# Residue replacements in a minibinder against a Defluviimonas Hpt domain-containing protein

The target was an Hpt domain-containing protein from Defluviimonas.

Target sequence: MSDERIDKSALKRLIAVIGGAFEDFEELRDDYVSGAPDLVEALRTSGAEADWSAMRIAAHTLKSNARDFGATRLAQLCERLEHQCRDGSVDAPQQKIDEIAAEERASREALISVSANDVTGD

Starting binder: SLIEYLERNPKLAEAVPELPLEVLEEAKEKGASELEKTFKIPDADVDVKIVYRGDDDDFLLVQREGGGRSIKLFHVEKDEIDDIKDNLERNRV

Structure prediction before any mutation:
Amino acid sequence: MSDERIDKSALKRLIAVIGGAFEDFEELRDDYVSGAPDLVEALRTSGAEADWSAMRIAAHTLKSNARDFGATRLAQLCERLEHQCRDGSVDAPQQKIDEIAAEERASREALISVSANDVTGD
Amino acid sequence: SLIEYLERNPKLAEAVPELPLEVLEEAKEKGASELEKTFKIPDADVDVKIVYRGDDDDFLLVQREGGGRSIKLFHVEKDEIDDIKDNLERNRV
Repeated sequence: MSDERIDKSALKRLIAVIGGAFEDFEELRDDYVSGAPDLVEALRTSGAEADWSAMRIAAHTLKSNARDFGATRLAQLCERLEHQCRDGSVDAPQQKIDEIAAEERASREALISVSANDVTGD
Repeated sequence: SLIEYLERNPKLAEAVPELPLEVLEEAKEKGASELEKTFKIPDADVDVKIVYRGDDDDFLLVQREGGGRSIKLFHVEKDEIDDIKDNLERNRV
């Protein structure tokens, strides 16, 4: 595995689902990249308000999107936060949100670097 | 975020929420662990592809538009389907 942040197998699966065109993948990736920071901001807002219900929704959305684009560690971080929100007890929410924000930024940079060769090599 | 998208797109909100169940029922009839099906939405210039992923027990929804909005992707869990319909019906009132 040349880059642990992005699971290339997940990307190949996504491209197959959308019909194999890298240009379509680029459009979807750009949509994800443009929206993911807004979801991190929603986590910060809900954390500042101690609104665990709103936090759960934002964490779930980011988890699902990250998983589809192969950002596996980001998805795992979001899943843990989502689980704590369901339990009604979120430990160190600012620390967890900071960790998610850093991983979102790193995985976003890795996704932008994905080329057609990385995902069409079958 | 599919709910928010459908709230902005009433023609899609009428047709799209029921499609994942239709694909799931067909997958069950065929004994398929994965099934995809494309739907043309009445009164809209879009195609919607629904992919049931039995190993994940969820759906991917791929929307293609014929104009200037070429493709959108949504993730839908099986448990969320009834919530989508309920929220959209509530907002109609």

All structures and outcomes were computed, not measured, with each design judged at its predicted interface.

1. The first binder mutant carried Lys49Arg + Arg53Ile + Ile71Val + Lys72Arg. Originally, Lys49 hydrogen-bonded to the target's Val17 backbone, Arg53 paired with its Asp68, Ile71 lay against its Ile18, Asp24, Glu27 and Leu28, and Lys72 grazed its Leu28. In predicted binding, the starting design held a large advantage and remained the working design. The mutant could not be placed reliably, possibly because it gave up both a salt bridge and nonpolar bulk.

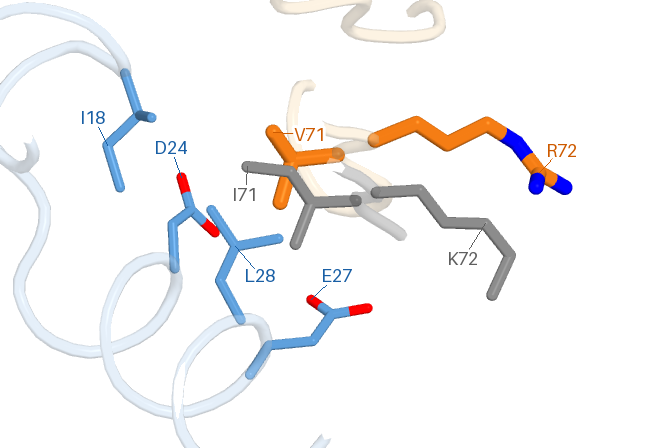
Ile71Val + Lys72Arg, with old side chains gray, new ones orange, and target Ile18, Asp24, Glu27 and Leu28 blue. In every panel, a dashed line is a polar contact in that particular model; only those that persist from model to model count as bonds in the text.

2. Arg53Glu + His75Asn replaced an arginine near target Asp68 and Arg13, and a histidine that touched target Ser64 and hydrogen-bonded to Asp68. Predicted binding was about the same, and neither replacement was kept. Glu53 formed a salt bridge with target Arg13, while Asn75 hydrogen-bonded to target Asn65 and Asp68. Turning repulsion from Arg13 into attraction may have offset the lost Asp68 bridge.

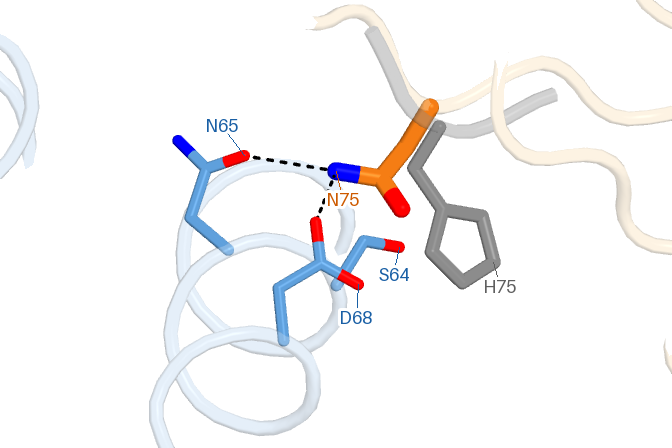
His75Asn with target Ser64, Asn65 and Asp68.

3. Ser70Lys changed a serine that only brushed target Glu27. Given this replacement, the binder was expected to bind much as before, so serine stayed. Despite its opposite charge, lysine formed no salt bridge with Glu27.

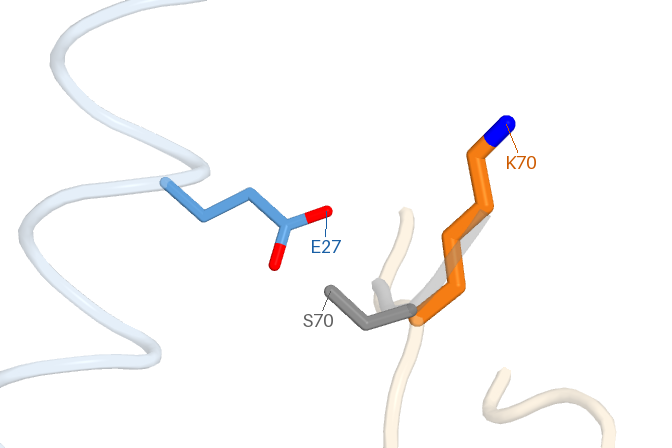
Ser70Lys beside target Glu27.

4. Ser70Phe put an aromatic ring at the same position beside target Glu27. The computed comparison with the working design was roughly a tie, and serine stayed again. The ring also made only marginal contact, suggesting that this side chain contributed little.

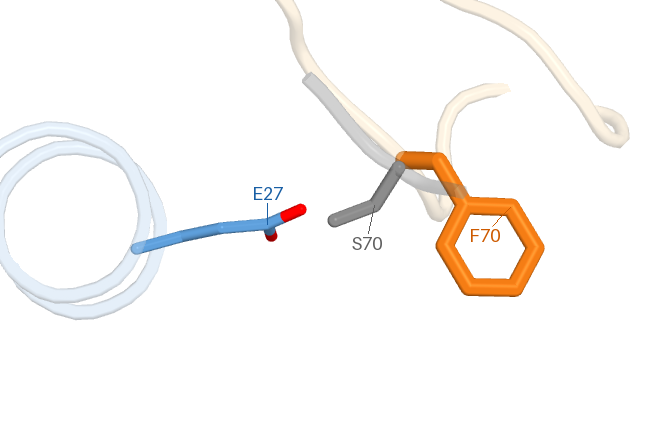
Ser70Phe beside target Glu27.

5. Lys72Met removed the charge from a fourth-strand residue that grazed target Leu28. Modelled binding was essentially unchanged, and lysine was retained. Methionine touched Leu28 just as lightly, so it probably buried little extra surface.

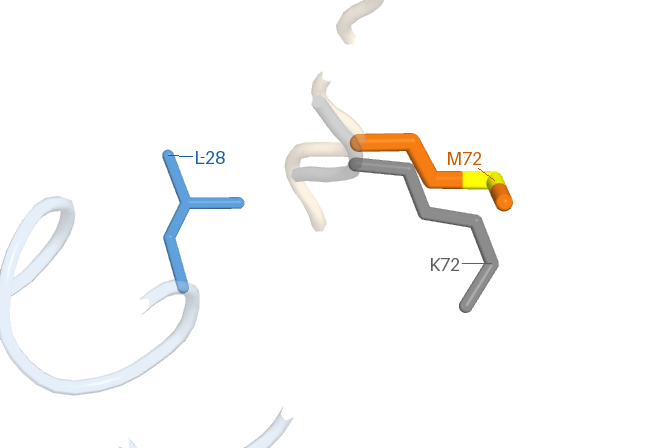
Lys72Met near target Leu28.

6. Glu36Arg + Glu80Tyr replaced one glutamate that skimmed target Val17 and another that hydrogen-bonded to target His60. The mutant was predicted to bind worse and was dropped. Arg36 rested against Val17, but Tyr80 found no lasting partner. The lost hydrogen bond or the added positive charge may have outweighed the new contact.

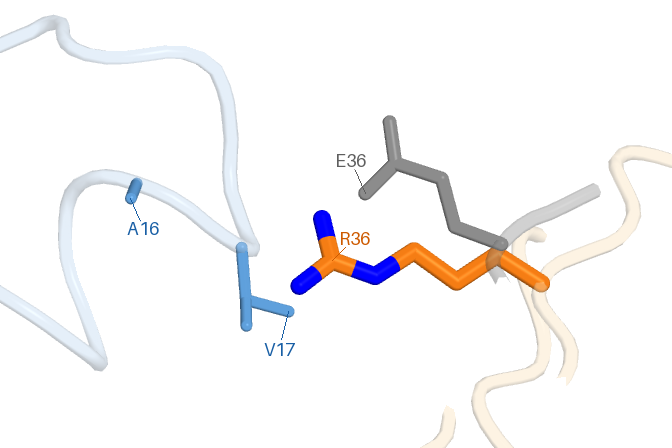
Glu36Arg with target Ala16 and Val17.

7. Arg64Met + Leu73Asp altered an arginine bonded to target Asp24 and the Ile18 backbone, and a leucine seated against target Leu14 and Leu28. The prediction heavily favored the working design, which was retained. No dependable bound arrangement emerged. Methionine could not reproduce arginine's polar bonds, and burying aspartate among leucines was probably costly, but the two effects were not separated.

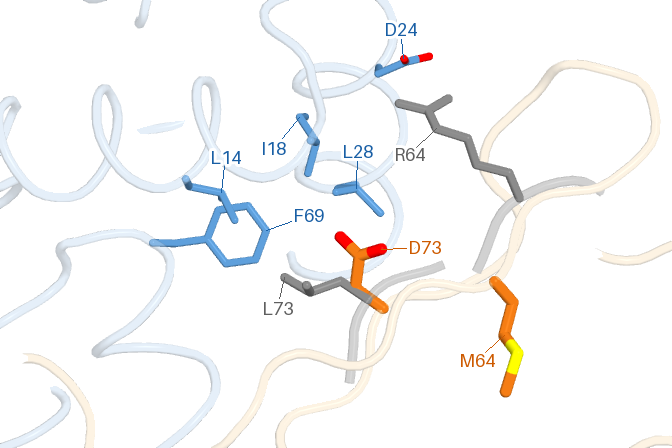
Arg64Met + Leu73Asp laid onto the earlier design's pose, with target Leu14, Ile18, Asp24, Leu28 and Phe69.

8. His75Tyr changed the fourth-strand histidine that contacted target Ser64 and hydrogen-bonded to target Asp68. Predicted binding was stronger, and the mutant became the working design. Tyrosine kept those contacts and added target Asn65, so the larger polar ring apparently fitted this surface better. Elsewhere, binder Asp56 and Glu77 gained salt bridges to target Arg67 and Arg56, respectively, and binder Asp58 hydrogen-bonded to target His60.

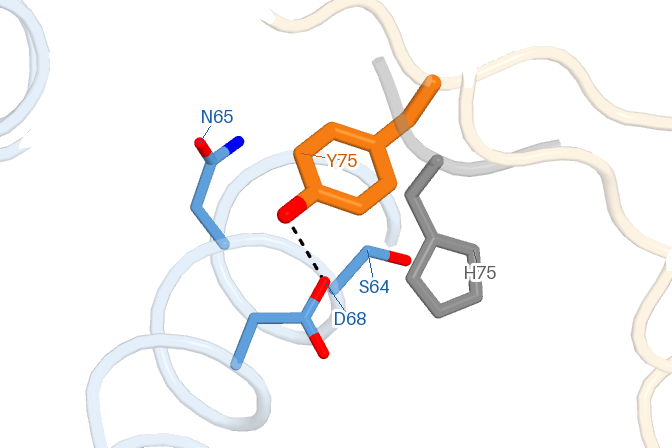
His75Tyr with target Ser64, Asn65 and Asp68.

9. Glu36Ala + Asp56Glu + Val62Ala + Glu77Asp came next. Glu36 had skimmed target Val17, Asp56 paired with target Arg67, Val62 lay against target Ile18, and Glu77 touched target His60 while bridging to Arg56 and Arg86. The mutant was expected to bind far worse and was discarded. Glu56 lost its salt bridge, Asp77 lost the one to Arg56, both alanines made less contact, and binder Asp58 no longer bonded to His60. These losses probably added up.

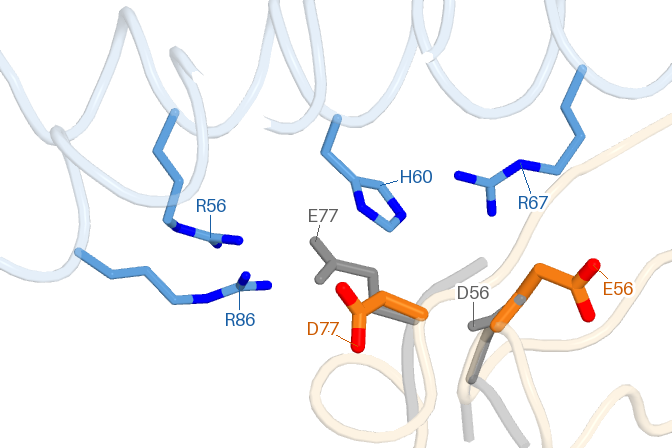
Asp56Glu + Glu77Asp with target Arg56, His60, Arg67 and Arg86.

10. Leu73Ile reshaped a side chain that now lay against target Leu28 and Phe69. Neither version had a clear predicted advantage, so leucine stayed. Isoleucine kept only the Leu28 contact, suggesting that nonpolar contact there was sufficient.

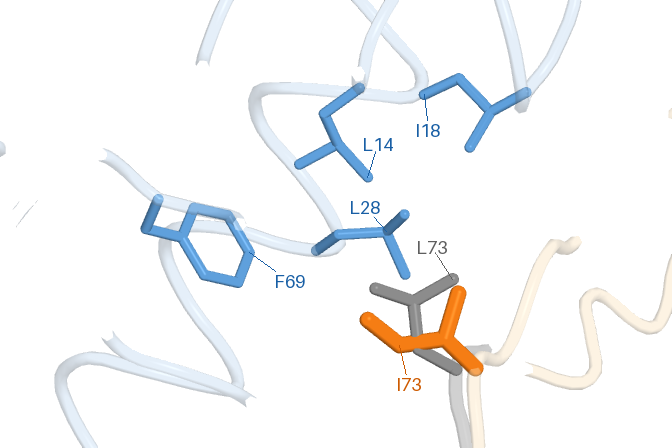
Leu73Ile with target Leu14, Ile18, Leu28 and Phe69.

11. Asp56Leu + Leu60Ile + Leu73Ile + Glu77Asp changed the two acids paired with target Arg67, Arg56 and Arg86, the leucine against target Leu28, and Leu60, which brushed target Val17 and Asp68. Computed binding was far weaker, and nothing was kept. Leu56 touched Arg67 and Asp77 hydrogen-bonded to target His60, but their salt bridges disappeared, as did binder Asp58's bond to His60. Because Leu73Ile alone had been neutral, the other replacements were the likelier cause.

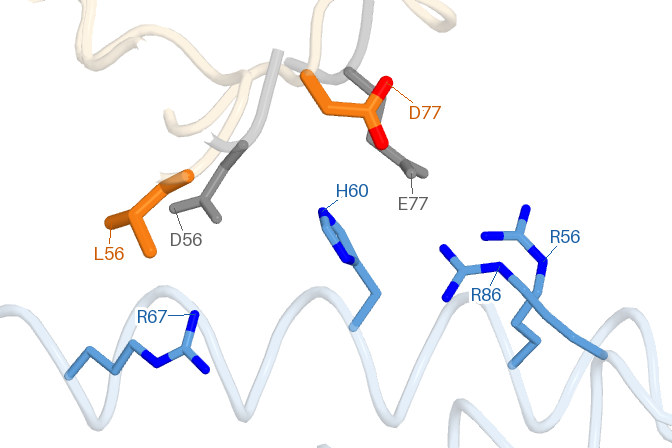
Asp56Leu + Glu77Asp with target Arg56, His60, Arg67 and Arg86.

12. Asp58Glu lengthened the third-strand acid that hydrogen-bonded to target His60. With it, the binder was predicted to bind better, and it became the working design. Glu58 bonded to both His60 and target Ser64, probably because the extra methylene extended its reach.

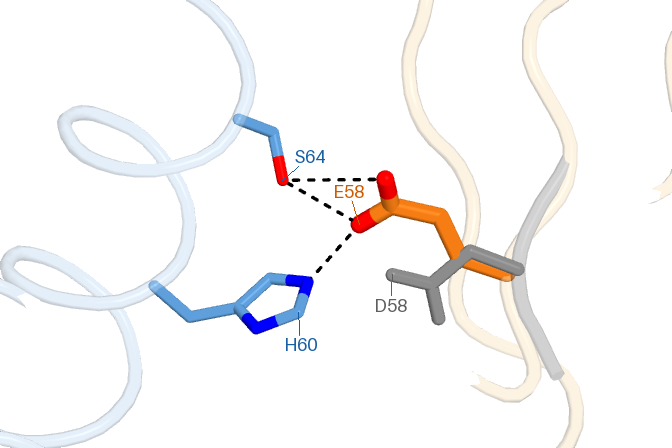
Asp58Glu with target His60 and Ser64.

13. Val62Glu put a charge where valine had rested on target Ile18. The predicted advantage went to the working design, so valine stayed. Glutamate still touched Ile18, probably at the cost of shedding water without a charged partner. Binder Ile71 gained a backbone hydrogen bond to target Glu27, while binder Leu73 lost contact with target Phe69.

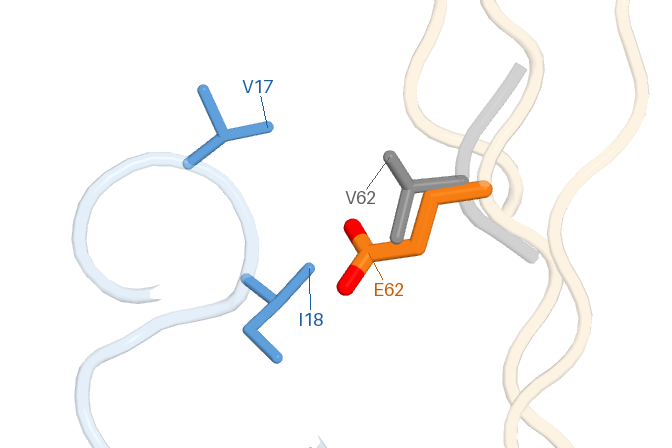
Val62Glu with target Val17 and Ile18.

14. Glu89Asp shortened a third-helix residue with no persistent target contact. Modelled binding was about the same, and glutamate was retained. Aspartate also went unpartnered and preserved the charge, which plausibly explained the result.

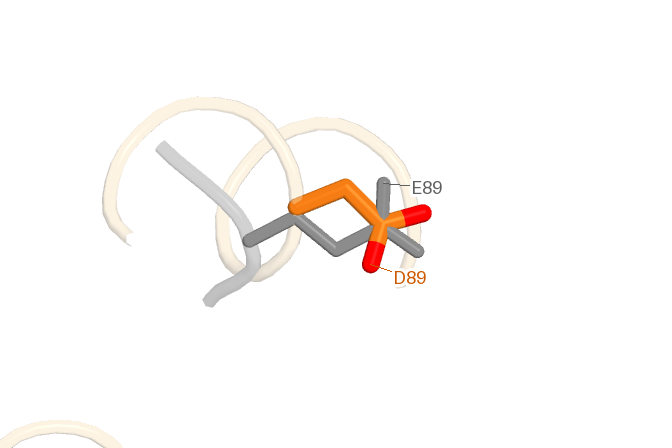
Glu89Asp, with no target residue close enough to draw.

15. Glu77Leu + Glu80Gln neutralized two acids. Glu77 had touched target His60 and paired with target Arg56 and Arg86, close to the target's like-charged Glu82, whereas Glu80 no longer had a regular partner. The mutant was expected to bind better and became the working design. Leu77 lay against His60, Gln80 grazed target Arg56 and Ile57, and binder Asp79 took over the Arg56 bridge. Relieving repulsion while keeping Arg56 paired may have helped, although neither replacement was tested alone.

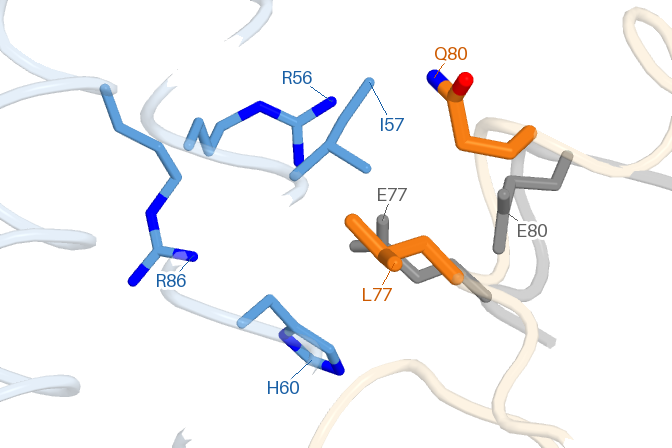
Glu77Leu + Glu80Gln with target Arg56, Ile57, His60 and Arg86.

16. Arg53Thr + Arg64Trp + Ile71Arg + Gln80Ile replaced the arginines paired with target Asp68 and Asp24, the isoleucine nestled among target Ile18, Asp24, Glu27 and Leu28, and the glutamine near target Arg56 and Ile57. The working design held a large predicted advantage and was kept. The mutant had no reliable placement, perhaps because two salt bridges were removed and a charge entered a partly nonpolar site.

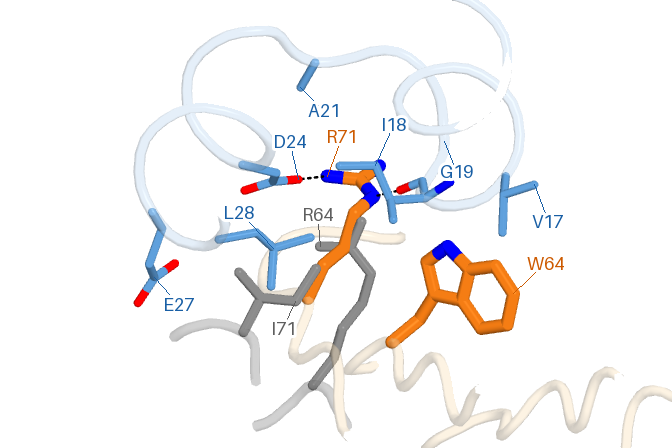
Arg64Trp + Ile71Arg with target residues including Ile18, Asp24, Glu27 and Leu28.

17. Arg53Phe + Leu77Ile changed the partner of target Asp68 and the leucine against target His60. Predicted binding was far weaker, and the mutant was set aside. Ile77 still met His60, but Phe53 merely brushed target Arg13. An uncompensated loss of the salt bridge was the likelier cause, though isoleucine's branching could have contributed.

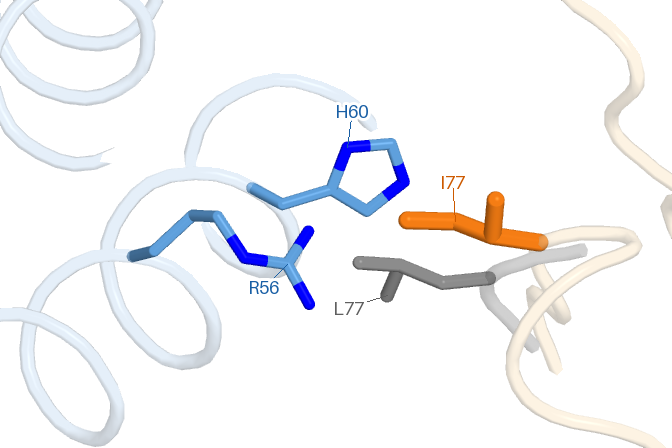
Leu77Ile with target Arg56 and His60.

18. Val51Ile + Val62Ile + Gln63Val + Asp83Lys changed a valine grazing target Val17, another resting on target Ile18, and two residues without lasting target contacts. The mutant was predicted to bind better and became the working design. Its contacts at these positions were unchanged and did not explain the gain, though the larger isoleucines may have fitted the nonpolar patch more snugly.

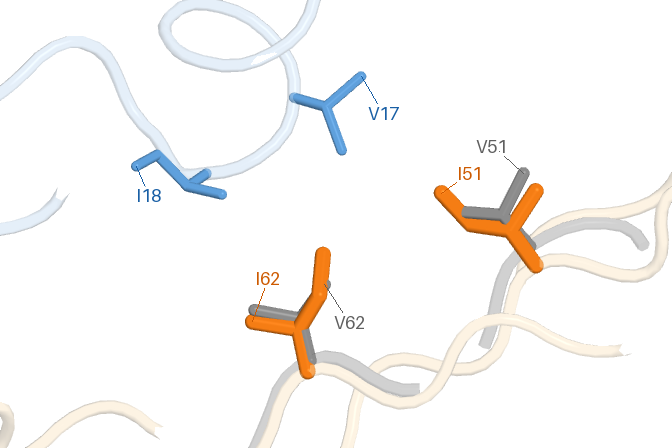
Val51Ile + Val62Ile with target Val17 and Ile18.

19. Ala27Gly removed a methyl group from a second-helix residue with no regular target partner. The computed comparison favored the working design, so alanine stayed. Glycine also lacked a partner, while binder Asp56 gained a bridge to target Lys63 and binder Glu58 settled against target His60. These contacts did not explain the decline; glycine may have destabilized the helix.

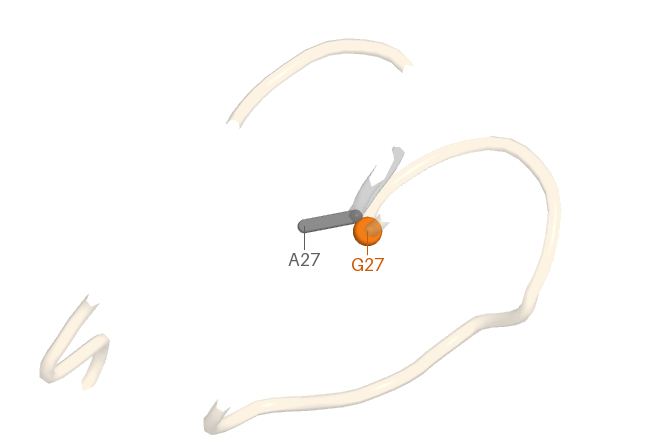
Ala27Gly, with no target residue close enough to draw.

The best design was mutant 18, carrying Val51Ile + Asp58Glu + Val62Ile + Gln63Val + His75Tyr + Glu77Leu + Glu80Gln + Asp83Lys. It was predicted to bind far better than the starting binder, with a confidently modelled interface.

Final binder: SLIEYLERNPKLAEAVPELPLEVLEEAKEKGASELEKTFKIPDADVDVKIIYRGDDDEFLLIVREGGGRSIKLFYVLKDQIDKIKDNLERNRV

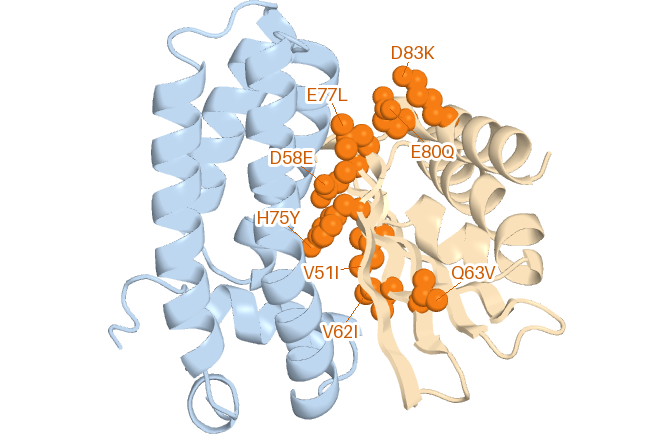
The final complex, with the target pale blue, the binder pale orange, and side chains that differ from the start as orange spheres.

Overall, the predictions favored nonpolar binder side chains against target Ile18 and Leu28: isoleucine at 62 and 71, and leucine or isoleucine at 73. Around these, binder Lys49 and Arg64 hydrogen-bonded to the target backbone, and binder Arg53, Asp56, Arg64 and Asp79 paired with target Asp68, Arg67, Asp24 and Arg56, respectively. Along the target helix bearing His60 and Ser64, single replacements supported tyrosine at binder position 75 and the longer acid at 58, while uncharged Leu77 and Gln80 were favored as a pair.

The predictions disfavored an acid at binder position 62 and glycine at 27. They also went against combinations that put charge at 71 or 73, left 53 or 64 uncharged, or replaced Asp56 while shortening Glu77, although individual effects were not isolated there. The single replacements at 70, 72 and 89 made little predicted difference.